# Substitutions in a minibinder against a MerR family regulator

The target is a MerR family transcriptional regulator from Pseudomonadota, and the sequence used may be one domain of it. The site is a set of helices and adjoining loops that presents several arginines alongside tyrosine and aliphatic side chains.

Target sequence: MSRQDLTIGRLALSAGVNLETVRYYERIGLMPAPARTQGGHRCYEPEHAQRLRFIRRSRELGFGIDAIRRLIALSEPTVQSCSEVRDMAQDHLVSIEAKIADLQRLQALLKQTVSDCGDGRRVRCPVIEELGSS

Starting minibinder, 93 residues: SRFEELADEFLAILGANVVYDEDFTEPEEIEEYEEHVRSRKPELYPDVDELIEFAEDLRANLKKYAPDEKEAIAKLEELLAKLEAEKAALEAQ

Structure prediction before any mutation:
């Protein structure tokens, strides 16, 4: 299928998102608006697919919409100073490191659960205990 | 027109149902997304080809996340049949 036929359906499929989600990202400004044909069809470009994949991967990594908006702003060829770019990147790094730590704790709890339940012994589920503690 | 009637039928089904997206997990994000979906207008679906794509996507969403909404799924399948017939009629012109 040629890039001239990149419909909203094909775009959404390429990134694994719902069609209404593509329109949502357009409405809130995360996706640039597509060109329209004379018939009003949305006509997407490869740059749209790249942006959508970036948004989706950022969401998978646990970034919120506002954080993604700032990440996109880092890529703009605009008047942000080098120190502003560094500070934004550092904030994202801190957030990423926290997510890694959380995932490592969950991994350890799941490994323990598999070991405990695999013995056939009766144990309290450590995942519930860890998630229930402050 | 026939297309506008079908678009209104799609919007009625869309507005009566919740569209889930696994990427929205925070309550405020979910609320914003649901409000976006409910505020749709017919002119945002410019032709039968795009409307078919949206209707198919909604059907898949309902079957995955709300399979007990059998009336909504049945209405959507009926709508898809009408849309395919309209598409065929337009291509015959």
């Amino acid at each position: 299928m040629s890039r001239q036929d990149l419909t909203i359906g094909r775009l959404a499929l390429s990134a694994g998102v719902n069609l209404e989600t593509v329109r949502y990202y357009e409405r809130i400004g995360l996706m640039p608006a597509p060109a329209r044909t004379q018939g009003g069809h949305r006509c997407y470009e490869p740059e749209h697919a790249q942006r959508l994949r970036f948004i989706r991967r950022s969401r998978e990594l646990g970034f919120g919409i506002d954080a993604i908006r700032r990440l996109i702003a880092l890529s703009e060829p605009t008047v942000q100073s080098c120190s502003e770019v560094r500070d934004m990147a550092q904030d994202h790094l801190v957030s990423i490191e926290a997510k890694i730590a959380d995932l490592q704790r969950l991994q350890a709890l799941l490994k323990q659960t598999v070991s405990d339940c695999g013995d056939g012994r009766r144990v309290r589920c450590p995942v519930i205990e860890e998630l229930g503690s402050s | 027109s026939r297309f506008e009637e079908l678009a209104d039928e799609f919007l009625a089904i869309l507005g009566a149902n919740v569209v889930y997206d696994e990427d929205f997990t925070e309550p405020e994000e979910i609320e914003e997304y649901e409000e976006h979906v409910r505020s749709r207008k017919p002119e945002l679906y410019p032709d039968v080809d795009e409307l078919i794509e949206f209707a198919e996507d909604l059907r898949a969403n309902l079957k995955k996340y709300a399979p007990d909404e059998k009336e909504a799924i049945a209405k959507l399948e009926e709508l898809l049949a009408k849309l395919e017939a309209e598409k065929a009629a337009l291509e015959a012109q």

In the starting complex, binder helix 2 lies against the target helix carrying E20, T21, R23, Y24 and R27. The binder loop before it reaches target N18 and R59, and the loop after it runs past target G40, H41 and R42. Binder helix 3 meets target T7, I8 and L19.

All structures and outcomes here express how a predictive model sees the interface, and none comes from an experiment. Each variant is compared with the parent sequence, meaning the best design up to that point.

## 1. L44→D

Binder L44, in the loop after helix 2, rests against target R23, and its backbone hydrogen-bonds to target R42. Aspartate here is predicted to impair binding severely, and the substitution is dropped. The complex cannot be modelled reliably, so loss of the leucine's packing is only a possible cause.

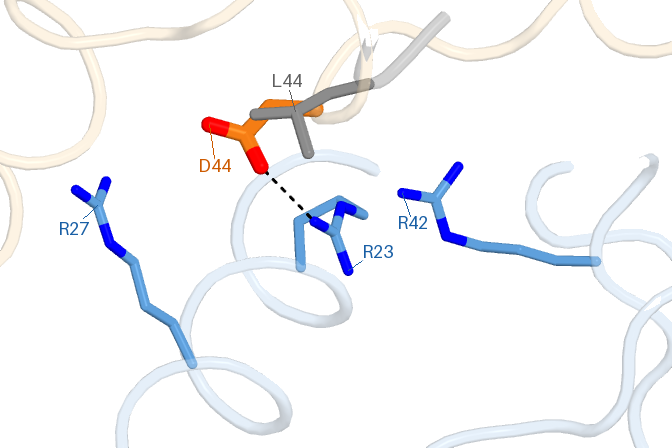
L44→D near target R23, R27 and R42, with the old side chain in gray, the new one in orange and target residues in blue. Each close-up shows one of several predicted models, with close polar atoms joined by dashes; the text goes by what most predictions agree on, which may be fewer bonds.

## 2. D47→Q

In the same loop, binder D47 lies against target H41 and hydrogen-bonds to it. The glutamine variant is a poorer predicted binder and is not kept. Its placement is uncertain, but the longer side chain may fit less well beside the histidine.

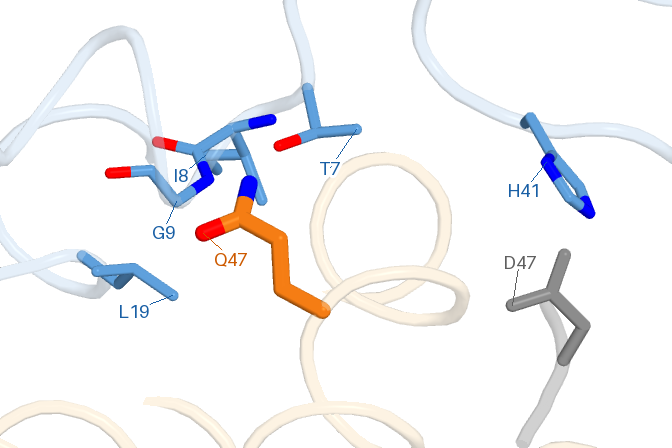
D47→Q laid onto the parent's pose, with target T7, I8, L19 and H41.

## 3. E32→W

Binder E32, on helix 2, contacts target Y24 and forms a salt bridge with target R27. Predicted affinity is far lower with tryptophan, so glutamate stays. No dependable arrangement emerges. The substitution removes a charge partner for the arginine and may add more bulk than the position allows.

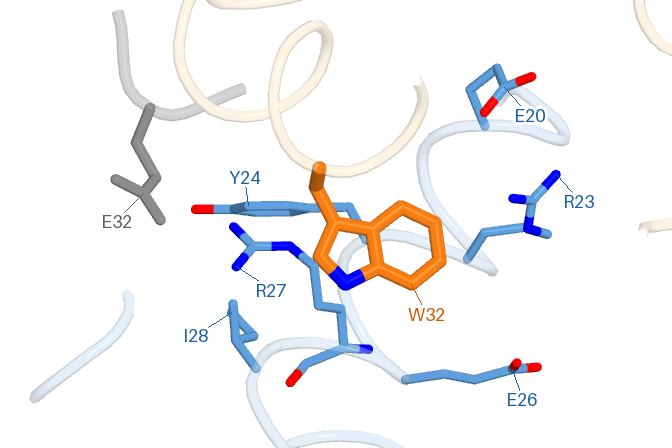
E32→W superimposed on the parent's pose, with target R23, Y24, R27 and I28.

## 4. Y33→P

Binder Y33, also on helix 2, sits against target T21 and Y24 and hydrogen-bonds to the threonine. The proline variant is expected to be a much weaker binder and is discarded. Its binding mode is unresolved. Proline lacks both the aromatic ring and a backbone NH, so it may distort the helix as well as lose packing.

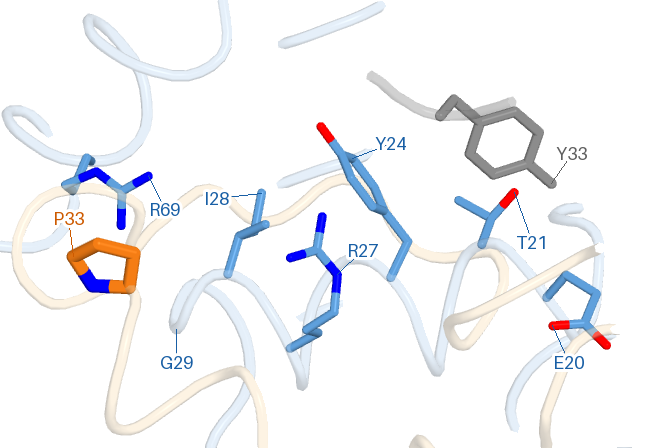
Y33→P laid onto the parent's pose, with target E20, T21, Y24 and R27.

## 5. E29→W

Binder E29, on helix 2, forms a salt bridge with target R59. Tryptophan is predicted to impair binding greatly, leaving the parent sequence unchanged. The variant has no well-defined position on the target. A plausible cause is that a large neutral ring cannot replace the ion pair.

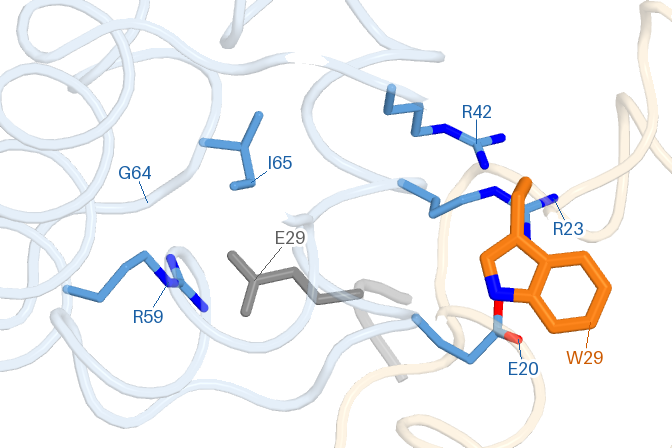
E29→W overlaid on the parent's pose, with target R59, G64 and I65.

## 6. H36→F

Binder H36, on helix 2, lies against target R23, Y24 and R27. It hydrogen-bonds to target R27 and to the backbone of target E20 and Y24. Phenylalanine is predicted to improve binding, and this variant becomes the parent sequence.

Binder F36 keeps the packing without the hydrogen bonds, while binder D23 gains a hydrogen bond to target Y25. The tyrosine ring and arginine stems around this position probably suit a larger, less polar ring better than they suit histidine.

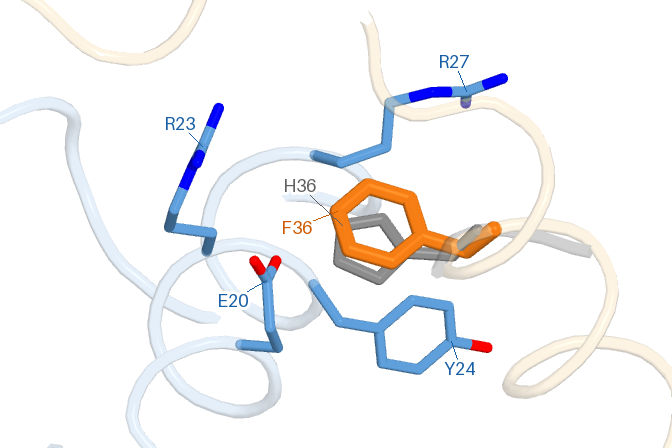
H36→F among target E20, R23, Y24 and R27.

## 7. Y33→W

In the new parent, binder Y33 still touches target T21 and Y24 and hydrogen-bonds to the former. Predicted affinity is lower with tryptophan, and tyrosine is retained. The indole contacts target E20, T21 and Y24 but makes no hydrogen bond. The lost bond or a less comfortable fit of the larger ring could be responsible.

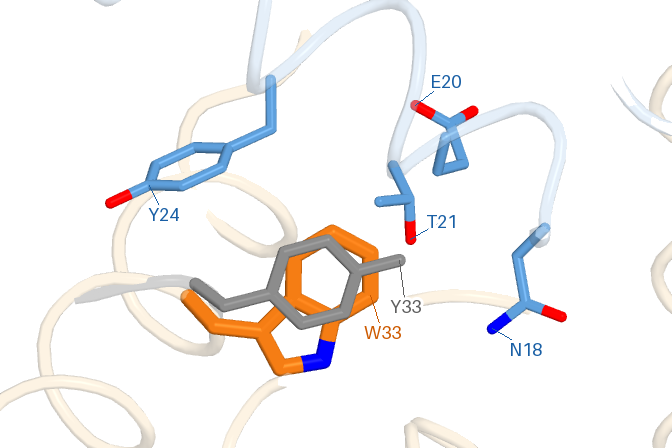
Y33→W beside target N18, E20, T21 and Y24.

## 8. D21→T

Binder D21, in the loop before helix 2, hydrogen-bonds to target N18 and T21 and rests against the latter. The threonine variant is a far poorer predicted binder and is set aside. Its contacts cannot be assigned with confidence. A neutral, branched side chain probably cannot reproduce the carboxylate's hydrogen bonding.

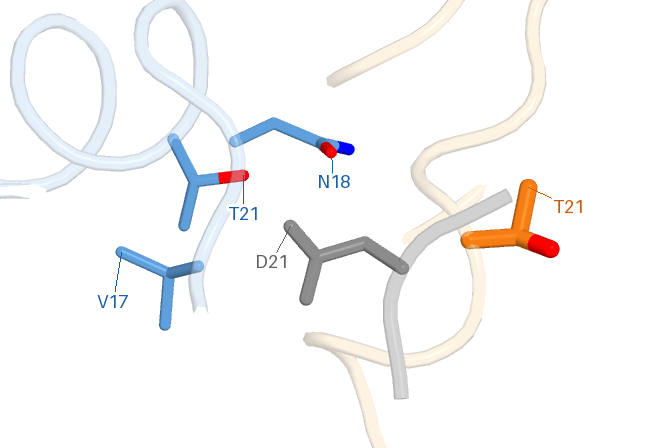
Binder D21→T laid onto the parent's pose, with target V17, N18 and T21.

## 9. Y33→T

This substitution replaces the binder tyrosine that contacts target T21 and Y24 with a smaller hydroxyl-bearing residue. The variant is expected to be a much weaker binder and is not carried forward. It yields no trustworthy complex. Together with the proline and tryptophan variants, it suggests that this position needs an aromatic ring, preferably of tyrosine's size.

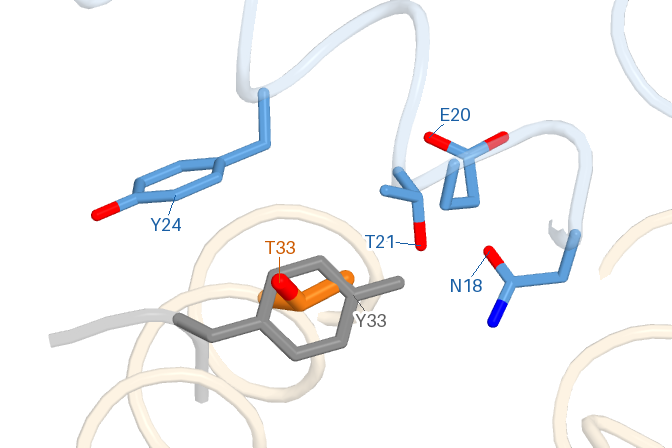
Y33→T beside target N18, E20, T21 and Y24.

## 10. E22→V

Binder E22, a loop residue, forms a salt bridge with target R56 in the current parent. With valine, predicted affinity is about the same, and the parent sequence stands.

Valine makes no persistent target contact, and hydrogen bonds are lost from binder Y20 and D21 to target N18 and from binder D23 to target Y25. In exchange, the backbone of binder V19 bonds to target N18, binder L14 meets target E20, and binder D21 meets target V17. These gains may offset the losses.

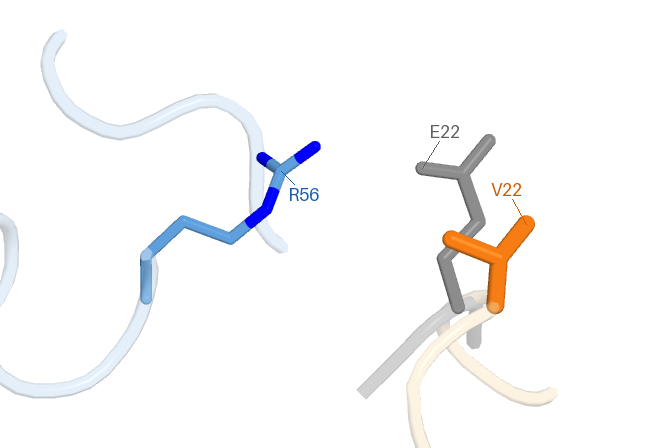
E22→V with target R56.

## 11. E53→V

Binder E53, on helix 3, hydrogen-bonds to target T7. Valine leaves predicted binding essentially unchanged and is not adopted. It only grazes target L19, which suggests that the glutamate's hydrogen bond contributes little in this parent.

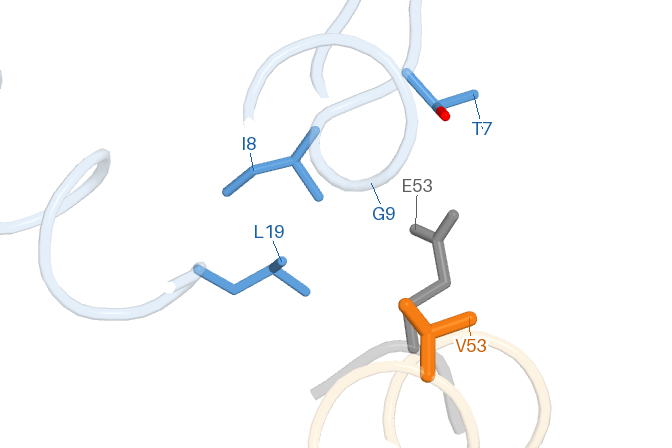
E53→V near target T7, I8, G9 and L19.

## 12. D57→V

One turn along helix 3, binder D57 contacts target N18 and L19 and hydrogen-bonds to the backbone of that leucine. Valine is predicted to impair binding sharply, so aspartate remains. The binder can no longer be placed reliably. Valine cannot accept the hydrogen bond and may leave a target backbone amide covered but unpaired.

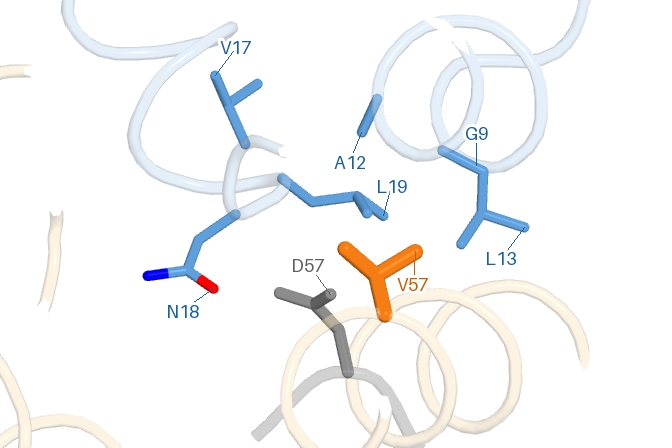
D57→V near target V17, N18 and L19.

## 13. L44→D

In the current parent, binder L44 hydrogen-bonds through its backbone to target R23 and R42. The aspartate variant is a better predicted binder and becomes the parent sequence.

Binder D44 keeps the backbone bond to target R23, and binder E53 gains one to the backbone of target G9. No salt bridge appears, so the contacts do not fully explain the gain, although negative charge may suit the nearby arginines. The same substitution fares badly in variant 1, whose parent differs only at position 36. There the leucine side chain rests against target R23, so it may have more to lose.

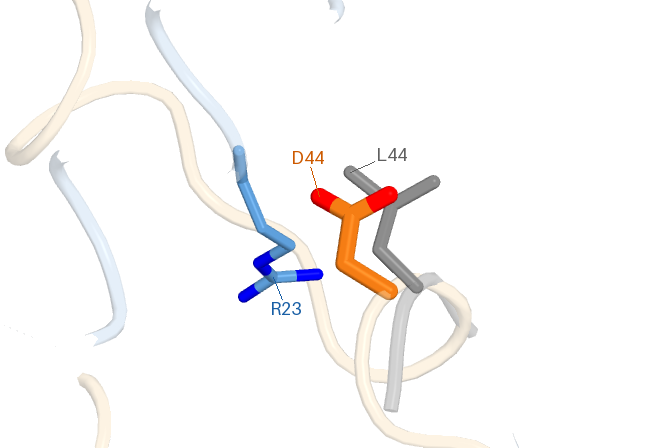
L44→D with target R23.

## 14. F36→A

Binder F36 lies against target R23, Y24 and R27. Predicted affinity is much lower with alanine, and the variant is dropped. The modelled interface is too uncertain to interpret, but a methyl group presumably leaves most of this surface uncovered.

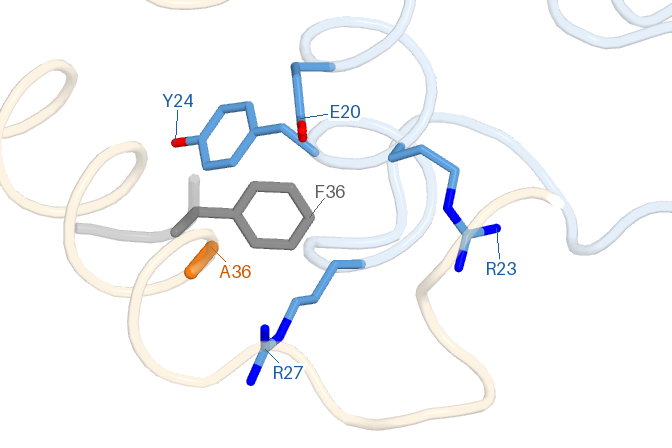
F36→A among target E20, R23, Y24 and R27.

## 15. R40→L

Binder R40, in the loop after helix 2, touches target E20 and sits near the like charge of target R23. The leucine variant is a comparable predicted binder, so arginine stays.

Leucine makes only glancing contact with target E20 and R23. Binder S39 gains a hydrogen bond to target R27, while binder Y33 loses contact with target T21. Relief of charge repulsion may balance the reduced packing.

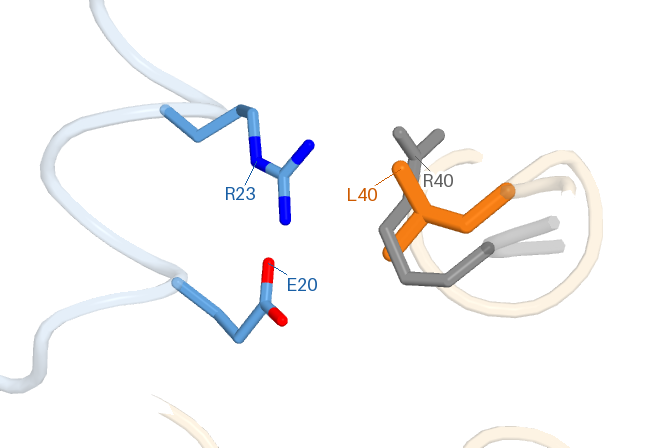
R40→L near target E20 and R23.

## 16. F36→V

Valine replaces the binder ring that contacts target R23, Y24 and R27. This variant is expected to be a far weaker binder and is not kept. No convincing complex is obtained. Hydrophobicity alone seems insufficient, since valine is short, offers no flat face and is less favorable in a helix.

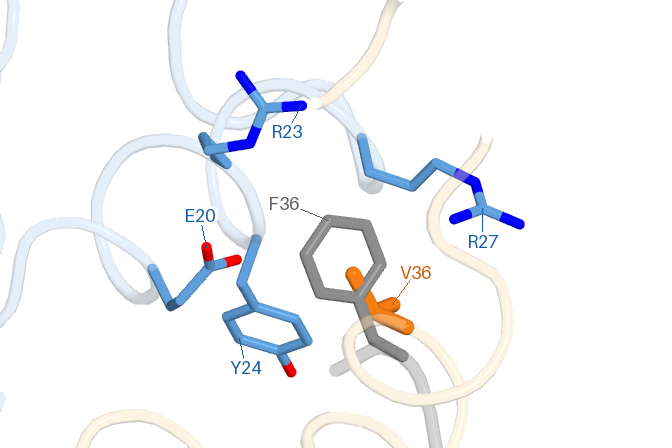
F36→V among target E20, R23, Y24 and R27.

## 17. F36→Y

Tyrosine adds a hydroxyl to the binder ring facing target R23, Y24 and R27. Predicted affinity is about level with that of the parent, which keeps phenylalanine. Binder Y36 contacts the same residues, consistent with the six-membered ring supplying the useful packing and the hydroxyl adding little.

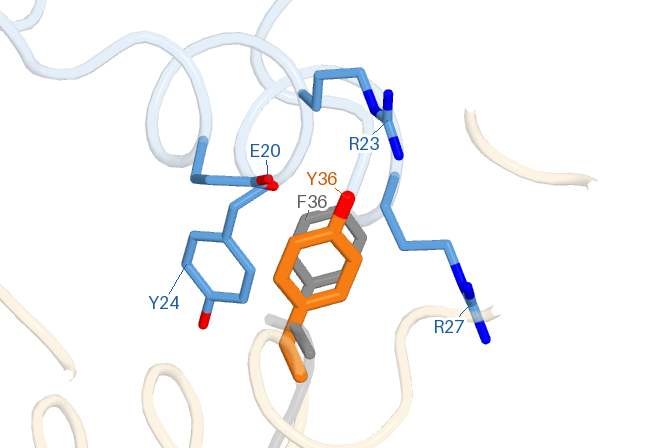
F36→Y among target E20, R23, Y24 and R27.

## 18. D47→N

Binder D47 contacts and hydrogen-bonds to target H41. Asparagine is predicted neither to improve nor to impair binding appreciably, and aspartate is retained. Binder N47 preserves these interactions and adds a hydrogen bond to the backbone of target G39. Comparison with glutamine suggests that length matters more than charge here, although the two variants have different parents.

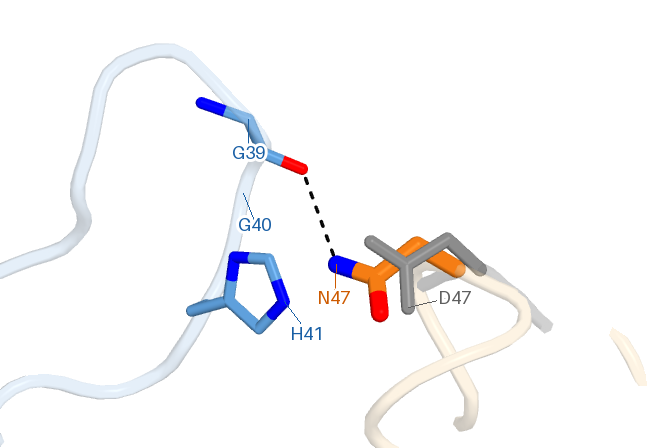
D47→N beside target G39, G40 and H41.

## 19. P46→D

Binder P46, in the loop after helix 2, rests against target G40. Predicted affinity is higher with aspartate, and the substitution is kept.

Binder D46 forms salt bridges with target R36 and R42, contacts target H41 and hydrogen-bonds to the backbone of target R42. Binder R40 gains a salt bridge with target E20 and contact with target R23, and binder E50 meets target I8. Binder Y33 loses its contacts with target T21, as does binder D49 with target H41. The gain probably comes from matching a carboxylate to this basic target loop, though removing proline may also let the binder loop adjust.

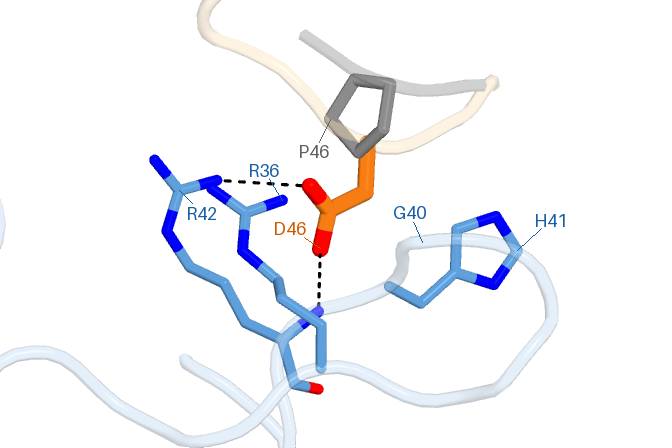
P46→D beside target R36, G40, H41 and R42.

## The best design and what the predictions favor

The best design is variant 19, which carries H36→F + L44→D + P46→D. It is expected to be a much stronger binder than the starting design, and its interface is modelled with confidence.

Final sequence: SRFEELADEFLAILGANVVYDEDFTEPEEIEEYEEFVRSRKPEDYDDVDELIEFAEDLRANLKKYAPDEKEAIAKLEELLAKLEAEKAALEAQ

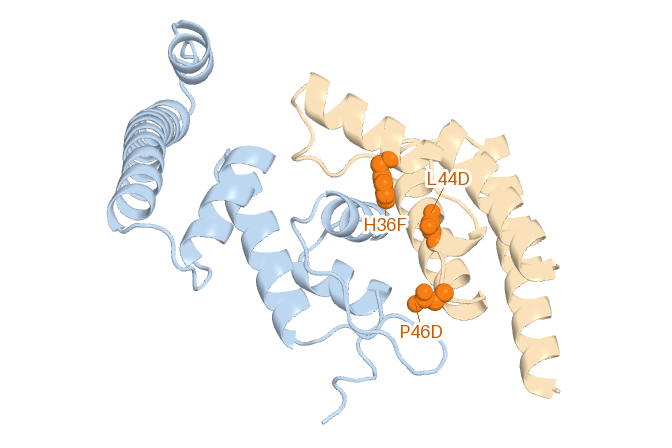
The whole final complex, with the target in pale blue, the binder in pale orange and the side chains of H36→F + L44→D + P46→D as orange spheres.

At the center of the site, the predictions favor aromatic rings on binder helix 2. Position 36 takes phenylalanine or tyrosine against target R23, Y24 and R27. Position 33 does best with tyrosine beside target Y24, apparently for its ring, since the final design lacks its hydrogen bond to target T21. Binder F24 and F54 also lie against the target but are untested.

Around this center, the predictions favor acidic or short polar side chains with specific partners. Binder D21 meets target N18 and T21, binder E29 pairs with target R59, and binder E32 sits against target Y24. Binder D46 engages target R36 and R42, and binder D57 bonds to the backbone of target L19. Binder position 47 accepts aspartate or asparagine, while aspartate at 44 helps with F36 present but not with H36. Binder positions 22, 40 and 53 each tolerate the aliphatic residue tried, without predicted gain.

The predictions disfavor small side chains at binder positions 33 and 36, proline at 33, tryptophan at 29, 32 or 33, glutamine at 47, and neutral β-branched residues in place of D21 or D57.